Supplementary note: sequence changes in a 68-residue minibinder directed at an actinomycete antibiotic biosynthesis monooxygenase

The target is an antibiotic biosynthesis monooxygenase from Actinomycetes, and the sequence shown may be one domain of it. All structures here are computed, and so are all outcomes: each change in binding is what a structure-prediction model expects of that variant, not a laboratory measurement. Whether any of these proteins binds in reality is unknown.

Target sequence: MTFIQIVEMRSRNIDELRALYERWEQATEGTATLRRSILTQNRNDPHQVTIIAFFDSYEAAMQNSRLPETTALAGKAAALAEGPLAFHDLDVLDEHPGTTRVSP

Starting design: GKEKKVEVEVEVDGRTFIAYLREPLEGEKVRQAFAVRVNGKLYFVVVDIKREGDKYKVKYIVIEIPED

A model of the two together, with the target as the first chain:
């Protein structure tokens, strides 16, 4: 994993956000460059939503952002938000797997 | 003190909006986006803001989102 985009937003409509992602996934099967997407809700502020998207590179992320289906997802997600969406474009410098014990 | 915001004037389909967006730190480029509805059509607006000294460099795009 060499690139991460974080999207922060406020929304009261998390179920609709989940449905949007599912429709996007169906519509982009075979063309999407997204490796993983994590939808989160802040435990102490339940309308604060953070999405963490993983790509092999910045170029892969930009390719994904130019898909018409991805633009539509972003616009419809923004319509479900209260206030603006904030984006953070992050190059991964290091990744550590943690101290997980391997059980036979 | 009050939360610092930057006013961004955006024109969408002939209508003007004032958006209040997070102020970037010195040299920081911040990307934010929002949706507006004008004349029944949904638009996605993406704003890039960069702080350069006492001034802000602002660039934005407006994309109509089909709803069929």
């Amino acid at each position: 994993m060499t690139f991460i985009q974080i999207v922060e937003m406020r929304s009261r409509n998390i179920d609709e956000l989940r449905a949007l992602y599912e429709r996007w996934e169906q519509a982009t099967e075979g063309t999407a460059t997204l490796r993983r997407s994590i939808l989160t809700q802040n435990r102490n502020d339940p309308h604060q939503v953070t999405i963490i998207a993983f790509f092999d590179s910045y170029e892969a992320a930009m390719q994904n952002s130019r898909l018409p289906e991805t633009t539509a997802l972003a616009g419809k997600a923004a319509a479900l938000a209260e206030g603006p969406l904030a984006f953070h474009d992050l190059d991964v410098l290091d990744e550590h797997p943690g101290t997980t014990r391997v059980s036979p | 003190g009050k939360e610092k915001k930057v006013e961004v004037e955006v024109e969408v389909d002939g209508r003007t909006f004032i958006a209040y967006l997070r102020e970037p730190l010195e040299g920081e480029k911040v990307r934010q986006a929002f949706a507006v509805r004008v004349n029944g059509k949904l638009y996605f607006v993406v704003v890039d803001i960069k702080r350069e000294g006492d001034k802000y460099k602002v660039k934005y795009i407006v994309i109509e989102i089909p709803e069929d």

The starting design is modelled against a surface made of a target helical region (T71 to A79) and a neighbouring strand (L85 to D89). Binder strand 3 lies along the target strand. There, R31 forms a backbone-to-backbone hydrogen bond with target F87, rests on its ring and makes a salt bridge with target D89. A33 forms a second such bond with L85 and also touches F87, while Q32 sits on P84. The helical side is met by A35 (on A78 and A79), L42 (on A79) and F44 (on A74, G75 and A78). Near the C-terminus, I63 touches T71, and I65 covers T71, A72, G75 and K76. Each mutant below is compared with the parent, meaning the best design up to that point.

The first mutant carries E26D, a substitution in a binder loop. It is predicted to associate more readily than the starting design, by a plain margin, and becomes the parent. Neither E26 nor D26 has a steady contact with the target, and the negative charge is kept while the side chain shortens by one carbon. The contacts therefore do not explain the gain.

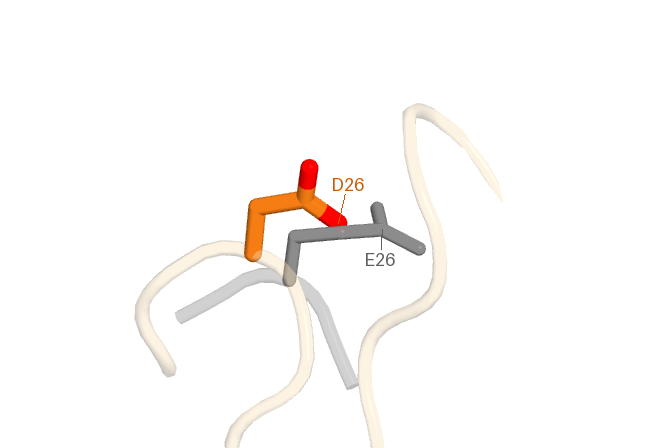
Close-up of E26D, with the old side chain in gray, the new one in orange and the target's residues in blue; no target residue is close enough to be drawn. In every panel, a dashed line is a polar contact in that particular model; the text follows the consensus of the predictions, so the two can differ.

The mutant R31Y+Q32S+A33S changes three neighbours in strand 3. With these in place, the target is predicted to be engaged far worse than by the parent, which is retained. In the parent, R31 and A33 hold the hydrogen bonds to F87 and L85, R31 pairs with D89, and Q32 now rests on A86. The model no longer settles on a trustworthy placement for the mutant, so its new contacts cannot be read. Tyrosine cannot supply arginine's positive charge to D89, a likely contributor, but the three effects are not separable.

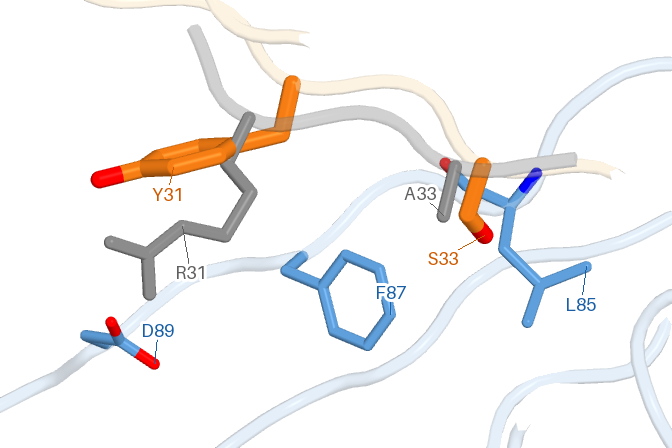
Close-up of R31Y and A33S, with the variant laid onto the earlier design's pose and target residues L85, F87 and D89 drawn.

L21Y+F44M+I65T alters strand 2, strand 4 and the C-terminal loop. Modelled binding places this mutant below the parent, which stays in use. L21 loses its contact with P84 on becoming tyrosine. M44 keeps A74 and G75 but not A78, and T65 keeps G75 and K76 but not T71 or A72. Q32 gains P84 and P66 gains A72, evidently without making up the difference. Threonine is more polar than isoleucine, which may weaken the loop's hold, though no single substitution can be blamed.

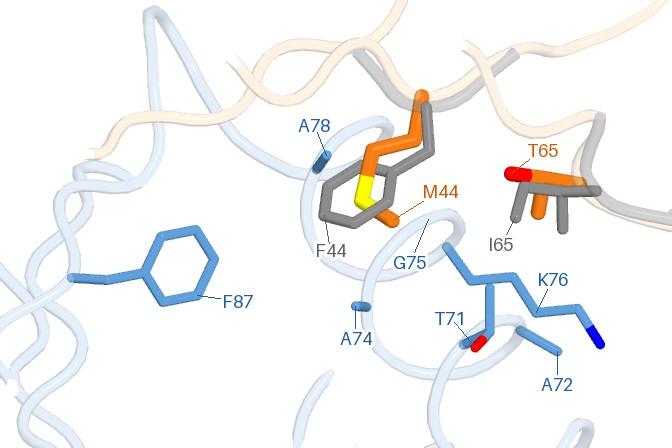
Close-up of I65T and F44M, with target residues T71, A72, A74, G75, K76, A78 and F87 drawn.

The mutant Q32E+A33G+L42F combines two strand 3 substitutions with one in strand 4. It is predicted to associate far less readily than the parent, and none of the three is kept. The parent places Q32 on A86, A33 against L85 and F87, and L42 on A79; the mutant's pose is too uncertain to show what replaces them. Glutamate brings a negative charge to a nonpolar neighbour and glycine removes the small side chain facing F87, so either may contribute.

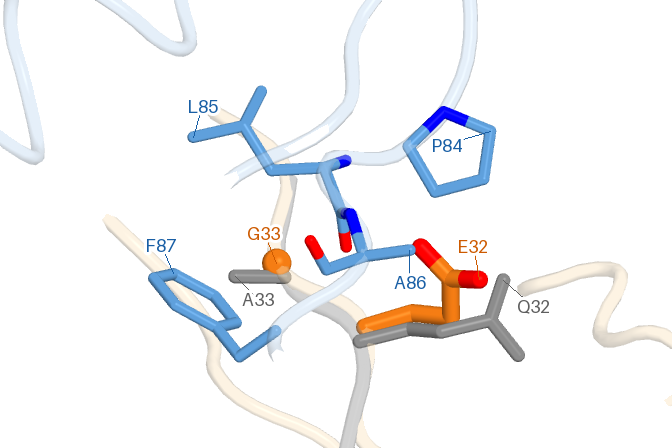
Close-up of Q32E and A33G, with the variant laid onto the earlier design's pose and target residues P84, L85, A86 and F87 drawn.

In R31F+I65K+P66A, one substitution is in strand 3 and two are in the C-terminal loop. With them in place, the target is predicted to be engaged far worse than by the parent, which is unchanged. R31 normally serves F87 and D89, I65 covers four helical residues, and P66 only grazes K76. No reliable pose emerges for the mutant. Phenylalanine has no charge to offer D89, and K65 would set a positive charge near K76; both are plausible costs that this combination cannot apportion.

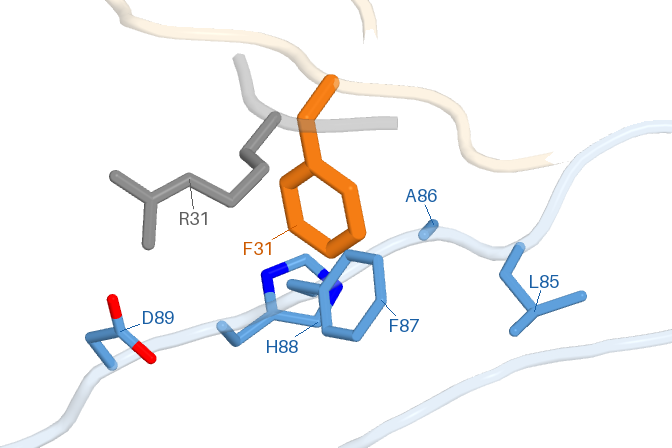
Close-up of R31F, with the variant laid onto the earlier design's pose and target residues L85, A86, F87, H88 and D89 drawn.

I65V is a single substitution in the C-terminal loop. Modelled binding places it below the parent, so isoleucine stays. I65 reaches T71, A72, G75 and K76, whereas V65 touches only G75 and K76; Q32 gains a contact with P84. The likeliest reason is size: valine is one carbon shorter and covers less of the helical surface, though it is just as nonpolar.

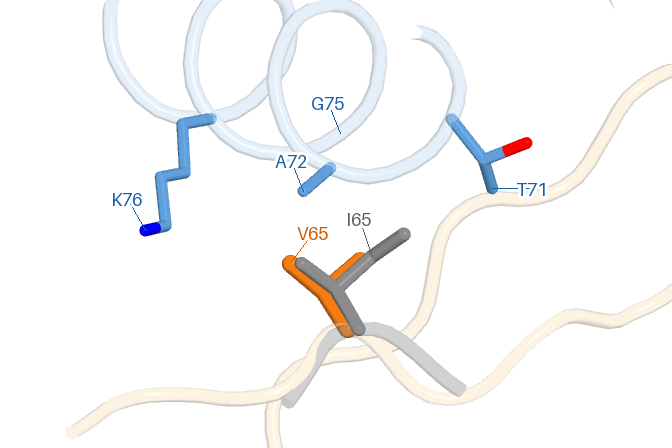
Close-up of I65V, with target residues T71, A72, G75 and K76 drawn.

The mutant Q32E+F34D+L42E places three acidic residues in strands 3 and 4. It is predicted to associate far less readily than the parent, which carries on. Q32 sits on A86 and L42 on A79, while F34 has only a slight brush with A78 and P84. The mutant's placement is not dependable enough to list contacts. Putting negative charge where the target offers alanine and proline is a reasonable explanation, but it belongs to the trio, not to one member.

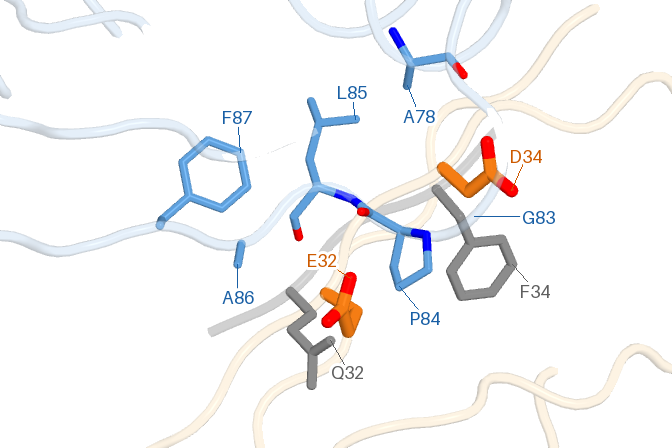
Close-up of Q32E and F34D, with the variant laid onto the earlier design's pose and target residues A78, G83, P84, L85, A86 and F87 drawn.

Y20L+L25D+A33G spans strand 2, a loop and strand 3. With this set in place, the target is predicted to be engaged far worse than by the parent, and the set is dropped. Here the pose is readable. G33 keeps the backbone hydrogen bond with L85 but loses contact with F87, consistent with glycine having no side chain. Y20's light touch on P84 disappears, as does L21's firmer one, while Q32 gains P84. Residue 25 has no steady contact before or after. The share of each substitution remains unknown.

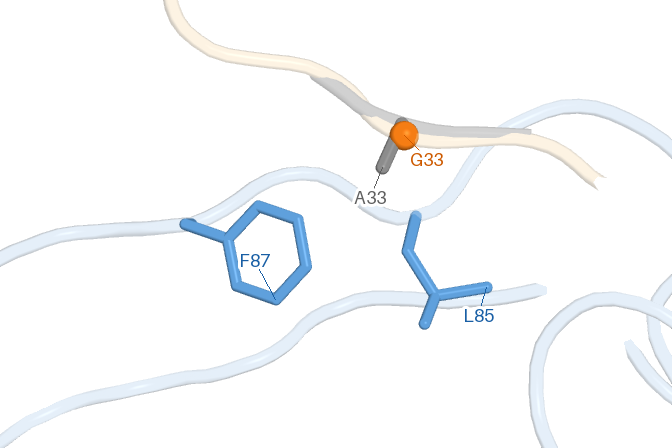
Close-up of A33G, with target residues L85 and F87 drawn.

D48N+V62P+I65V joins substitutions in strands 4 and 5 to one in the C-terminal loop. Modelled binding places this mutant above the parent by a plain margin, and all three substitutions are carried forward. Positions 48 and 62 have no steady target contact in either version. V65 lies on A72 and G75, P66 gains A72, and I63 is reduced to a light touch on T71. Since I65V alone is predicted to weaken binding, the gain probably depends on D48N, V62P or the combination; the contacts do not say which.

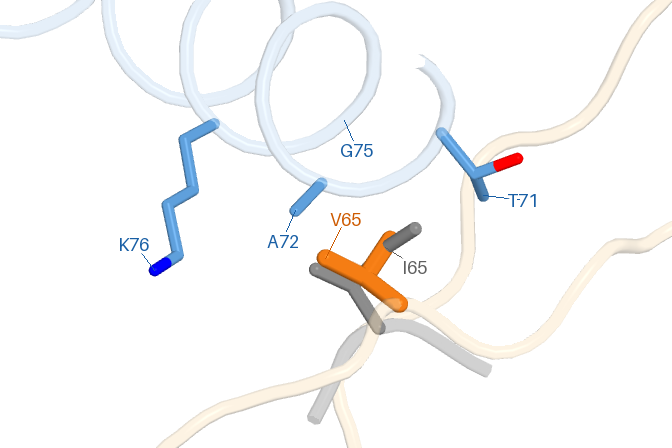
Close-up of I65V, with target residues T71, A72, G75 and K76 drawn.

The mutant K2V+E3V+K55E changes the N-terminal loop and strand 5. It is predicted to associate about as readily as the parent, which is kept. None of the three positions has a steady target contact before or after. The simplest inference is that charge here lies too far from the target to matter much, although small opposing effects could also cancel.

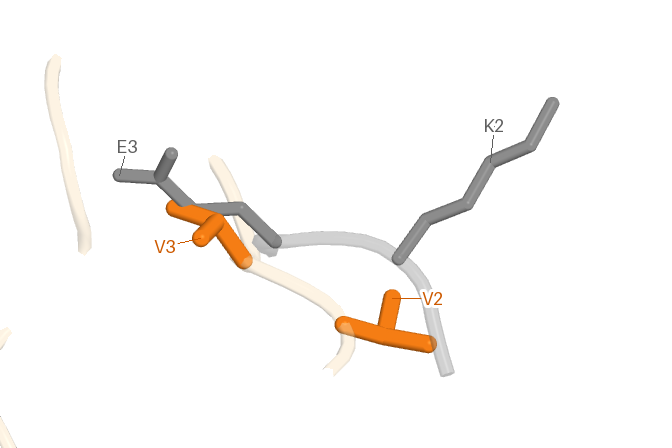
Close-up of K2V and E3V; no target residue is close enough to be drawn.

V46T is a single substitution in strand 4. With it in place, the target is predicted to be engaged worse than by the parent, so V46 remains. Neither side chain has a steady contact with the target, and the interface offers no explanation. Threonine is close to valine in size but more polar, so the cost may arise within the binder itself.

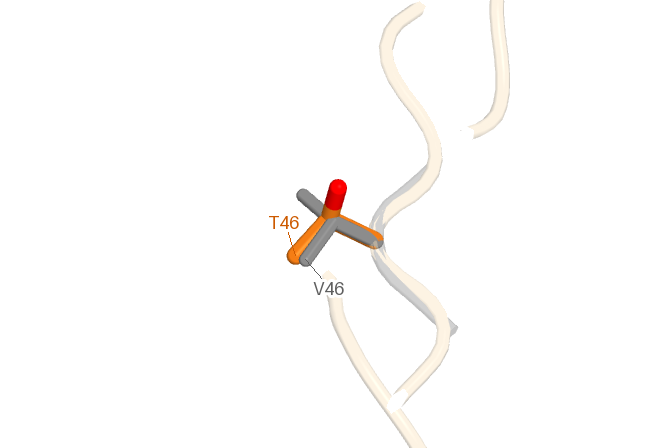
Close-up of V46T; no target residue is close enough to be drawn.

G1S+E7P+Y20E touches the N-terminal loop, strand 1 and strand 2. Modelled binding places this mutant about level with the parent, and it is not adopted. Residues 1 and 7 have no steady target contact in either version. E20 keeps the same slight touch on P84 that Y20 has, and V65 gains K76. With so little contact at position 20, exchanging an aromatic ring for a charge may simply have little to disturb.

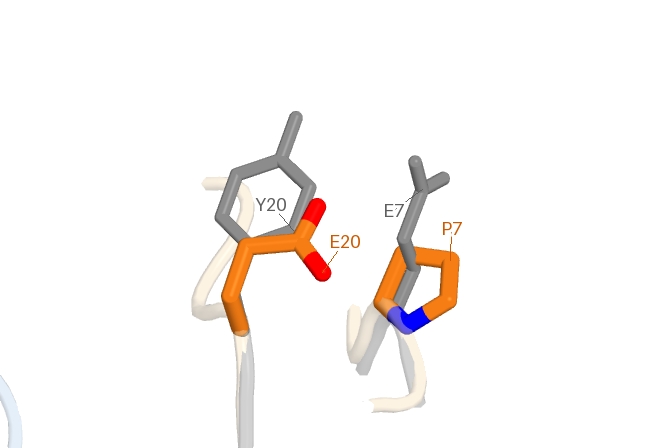
Close-up of Y20E and E7P; no target residue is close enough to be drawn.

L42K is a single substitution in strand 4. It is predicted to associate far less readily than the parent, which keeps its leucine. L42 rests on A79; K42 merely grazes G75, K76 and A79. D68 gains a salt bridge with K76 and Q32 gains P84, but L21 loses P84. A charged side chain is probably a poor substitute for a nonpolar one against alanine, and the new salt bridge evidently does not compensate.

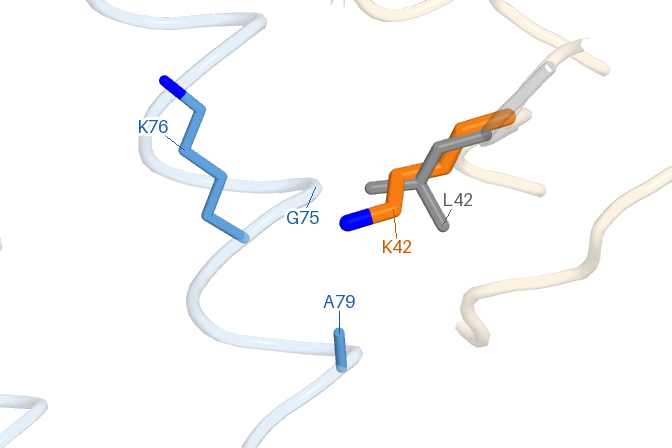
Close-up of L42K, with target residues G75, K76 and A79 drawn.

A19R is a single substitution in strand 2. With it in place, the target is predicted to be engaged worse than by the parent, so A19 stays. Neither residue has a steady target contact, and the interface does not account for the loss. Arginine is far larger than alanine and charged, which may disturb the binder's own structure.

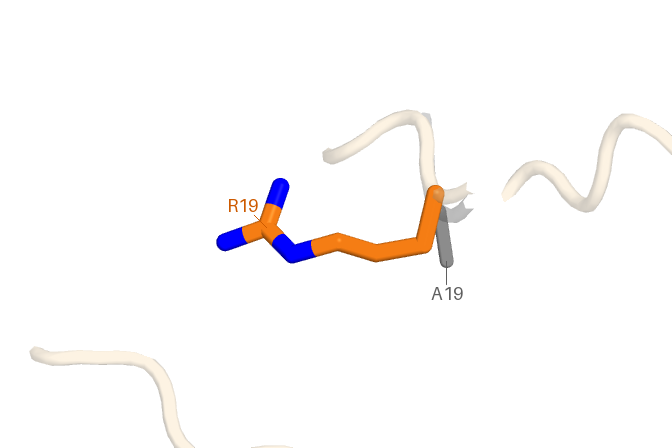
Close-up of A19R; no target residue is close enough to be drawn.

The mutant R31F+A33V+I63H combines two strand 3 substitutions with one in strand 5. Modelled binding places it far below the parent, which is retained. R31 and A33 supply the paired strand contacts with F87 and L85, and R31 the salt bridge with D89; I63 has only its light touch on T71. The mutant has no trustworthy pose. Loss of the charge facing D89 is again a likely contributor, with the other two substitutions unresolved.

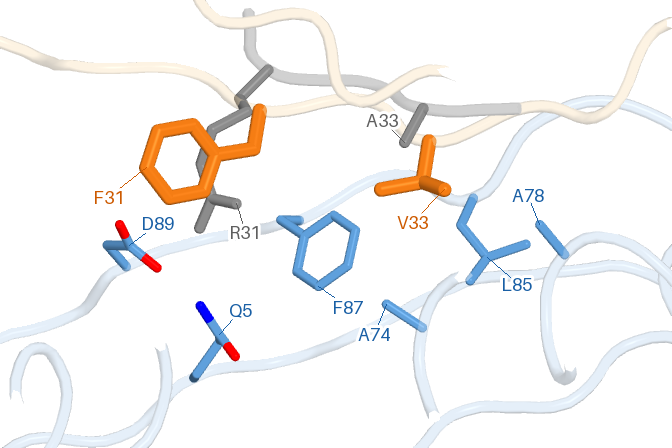
Close-up of R31F and A33V, with target residues Q5, A74, A78, L85, F87 and D89 drawn.

K50L is a single substitution in strand 4. It is predicted to associate about as readily as the parent, and lysine is kept. Neither side chain has a steady contact with the target, so exchanging a positive charge for a nonpolar group probably changes little at the interface.

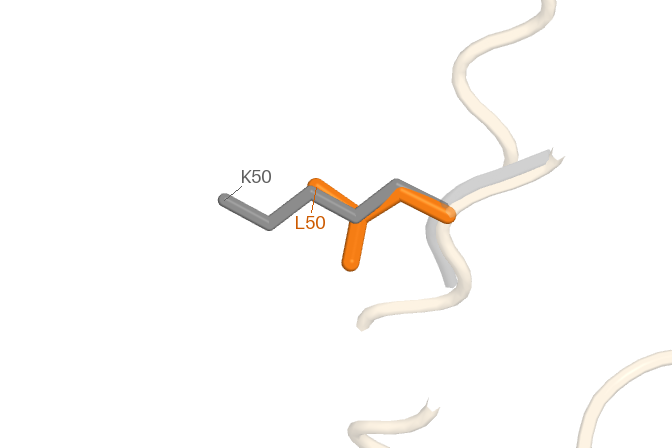
Close-up of K50L; no target residue is close enough to be drawn.

Q32I+A33Y+L42T changes two residues in strand 3 and one in strand 4. With these in place, the target is predicted to be engaged far worse than by the parent, which stands. The parent sets Q32 on A86, A33 against L85 and F87, and L42 on A79, but no dependable pose shows what the mutant does instead. Tyrosine is much bulkier than alanine and may not fit beside F87; the combination leaves that unproven.

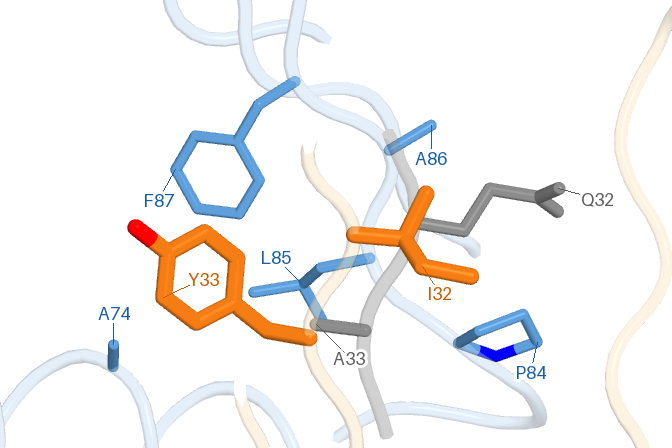
Close-up of A33Y and Q32I, with target residues A74, P84, L85, A86 and F87 drawn.

The best design overall is therefore the starting sequence with E26D+D48N+V62P+I65V, and its predicted binding is far better than that of the starting design.

Final design: GKEKKVEVEVEVDGRTFIAYLREPLDGEKVRQAFAVRVNGKLYFVVVNIKREGDKYKVKYIPIEVPED

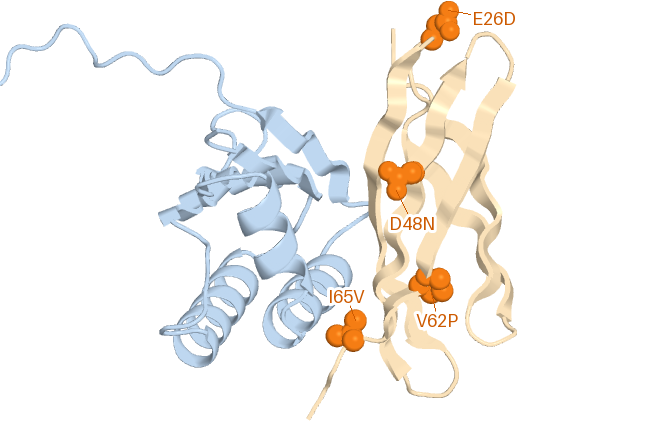
The whole final complex, with the target in pale blue, the binder in pale orange and the side chains that differ from the start as orange spheres.

For this target, the predictions favor a binder strand that pairs with the target strand at L85 and F87 and carries a positive charge toward D89. R31 fills that role, and every mutant replacing it with an uncharged aromatic residue fares far worse, always alongside other changes. At position 33 the small alanine looks best kept: serine, glycine, valine and tyrosine all appear in much weaker mutants, though never alone. Q32 is likewise best left in place, with the same doubt.

Against the helical surface, the predictions favor nonpolar side chains. L42 on A79 has the clearest support, because lysine alone is predicted to be very costly there. F44 and A35 also cover this alanine-rich patch, but F44M was tried only in company and A35 not at all. Position 65 needs a nonpolar residue that reaches A72 and G75. Isoleucine is favored over valine in the earlier background, while valine is accepted alongside D48N and V62P.

Away from the interface, contacts are a poor guide. E26D is predicted to help without touching the target, whereas V46T and A19R are predicted to hurt, so polar or bulky replacements at those two strand positions are best avoided. K50L appears neutral, as do the combined changes at positions 2, 3 and 55 and at 1, 7 and 20.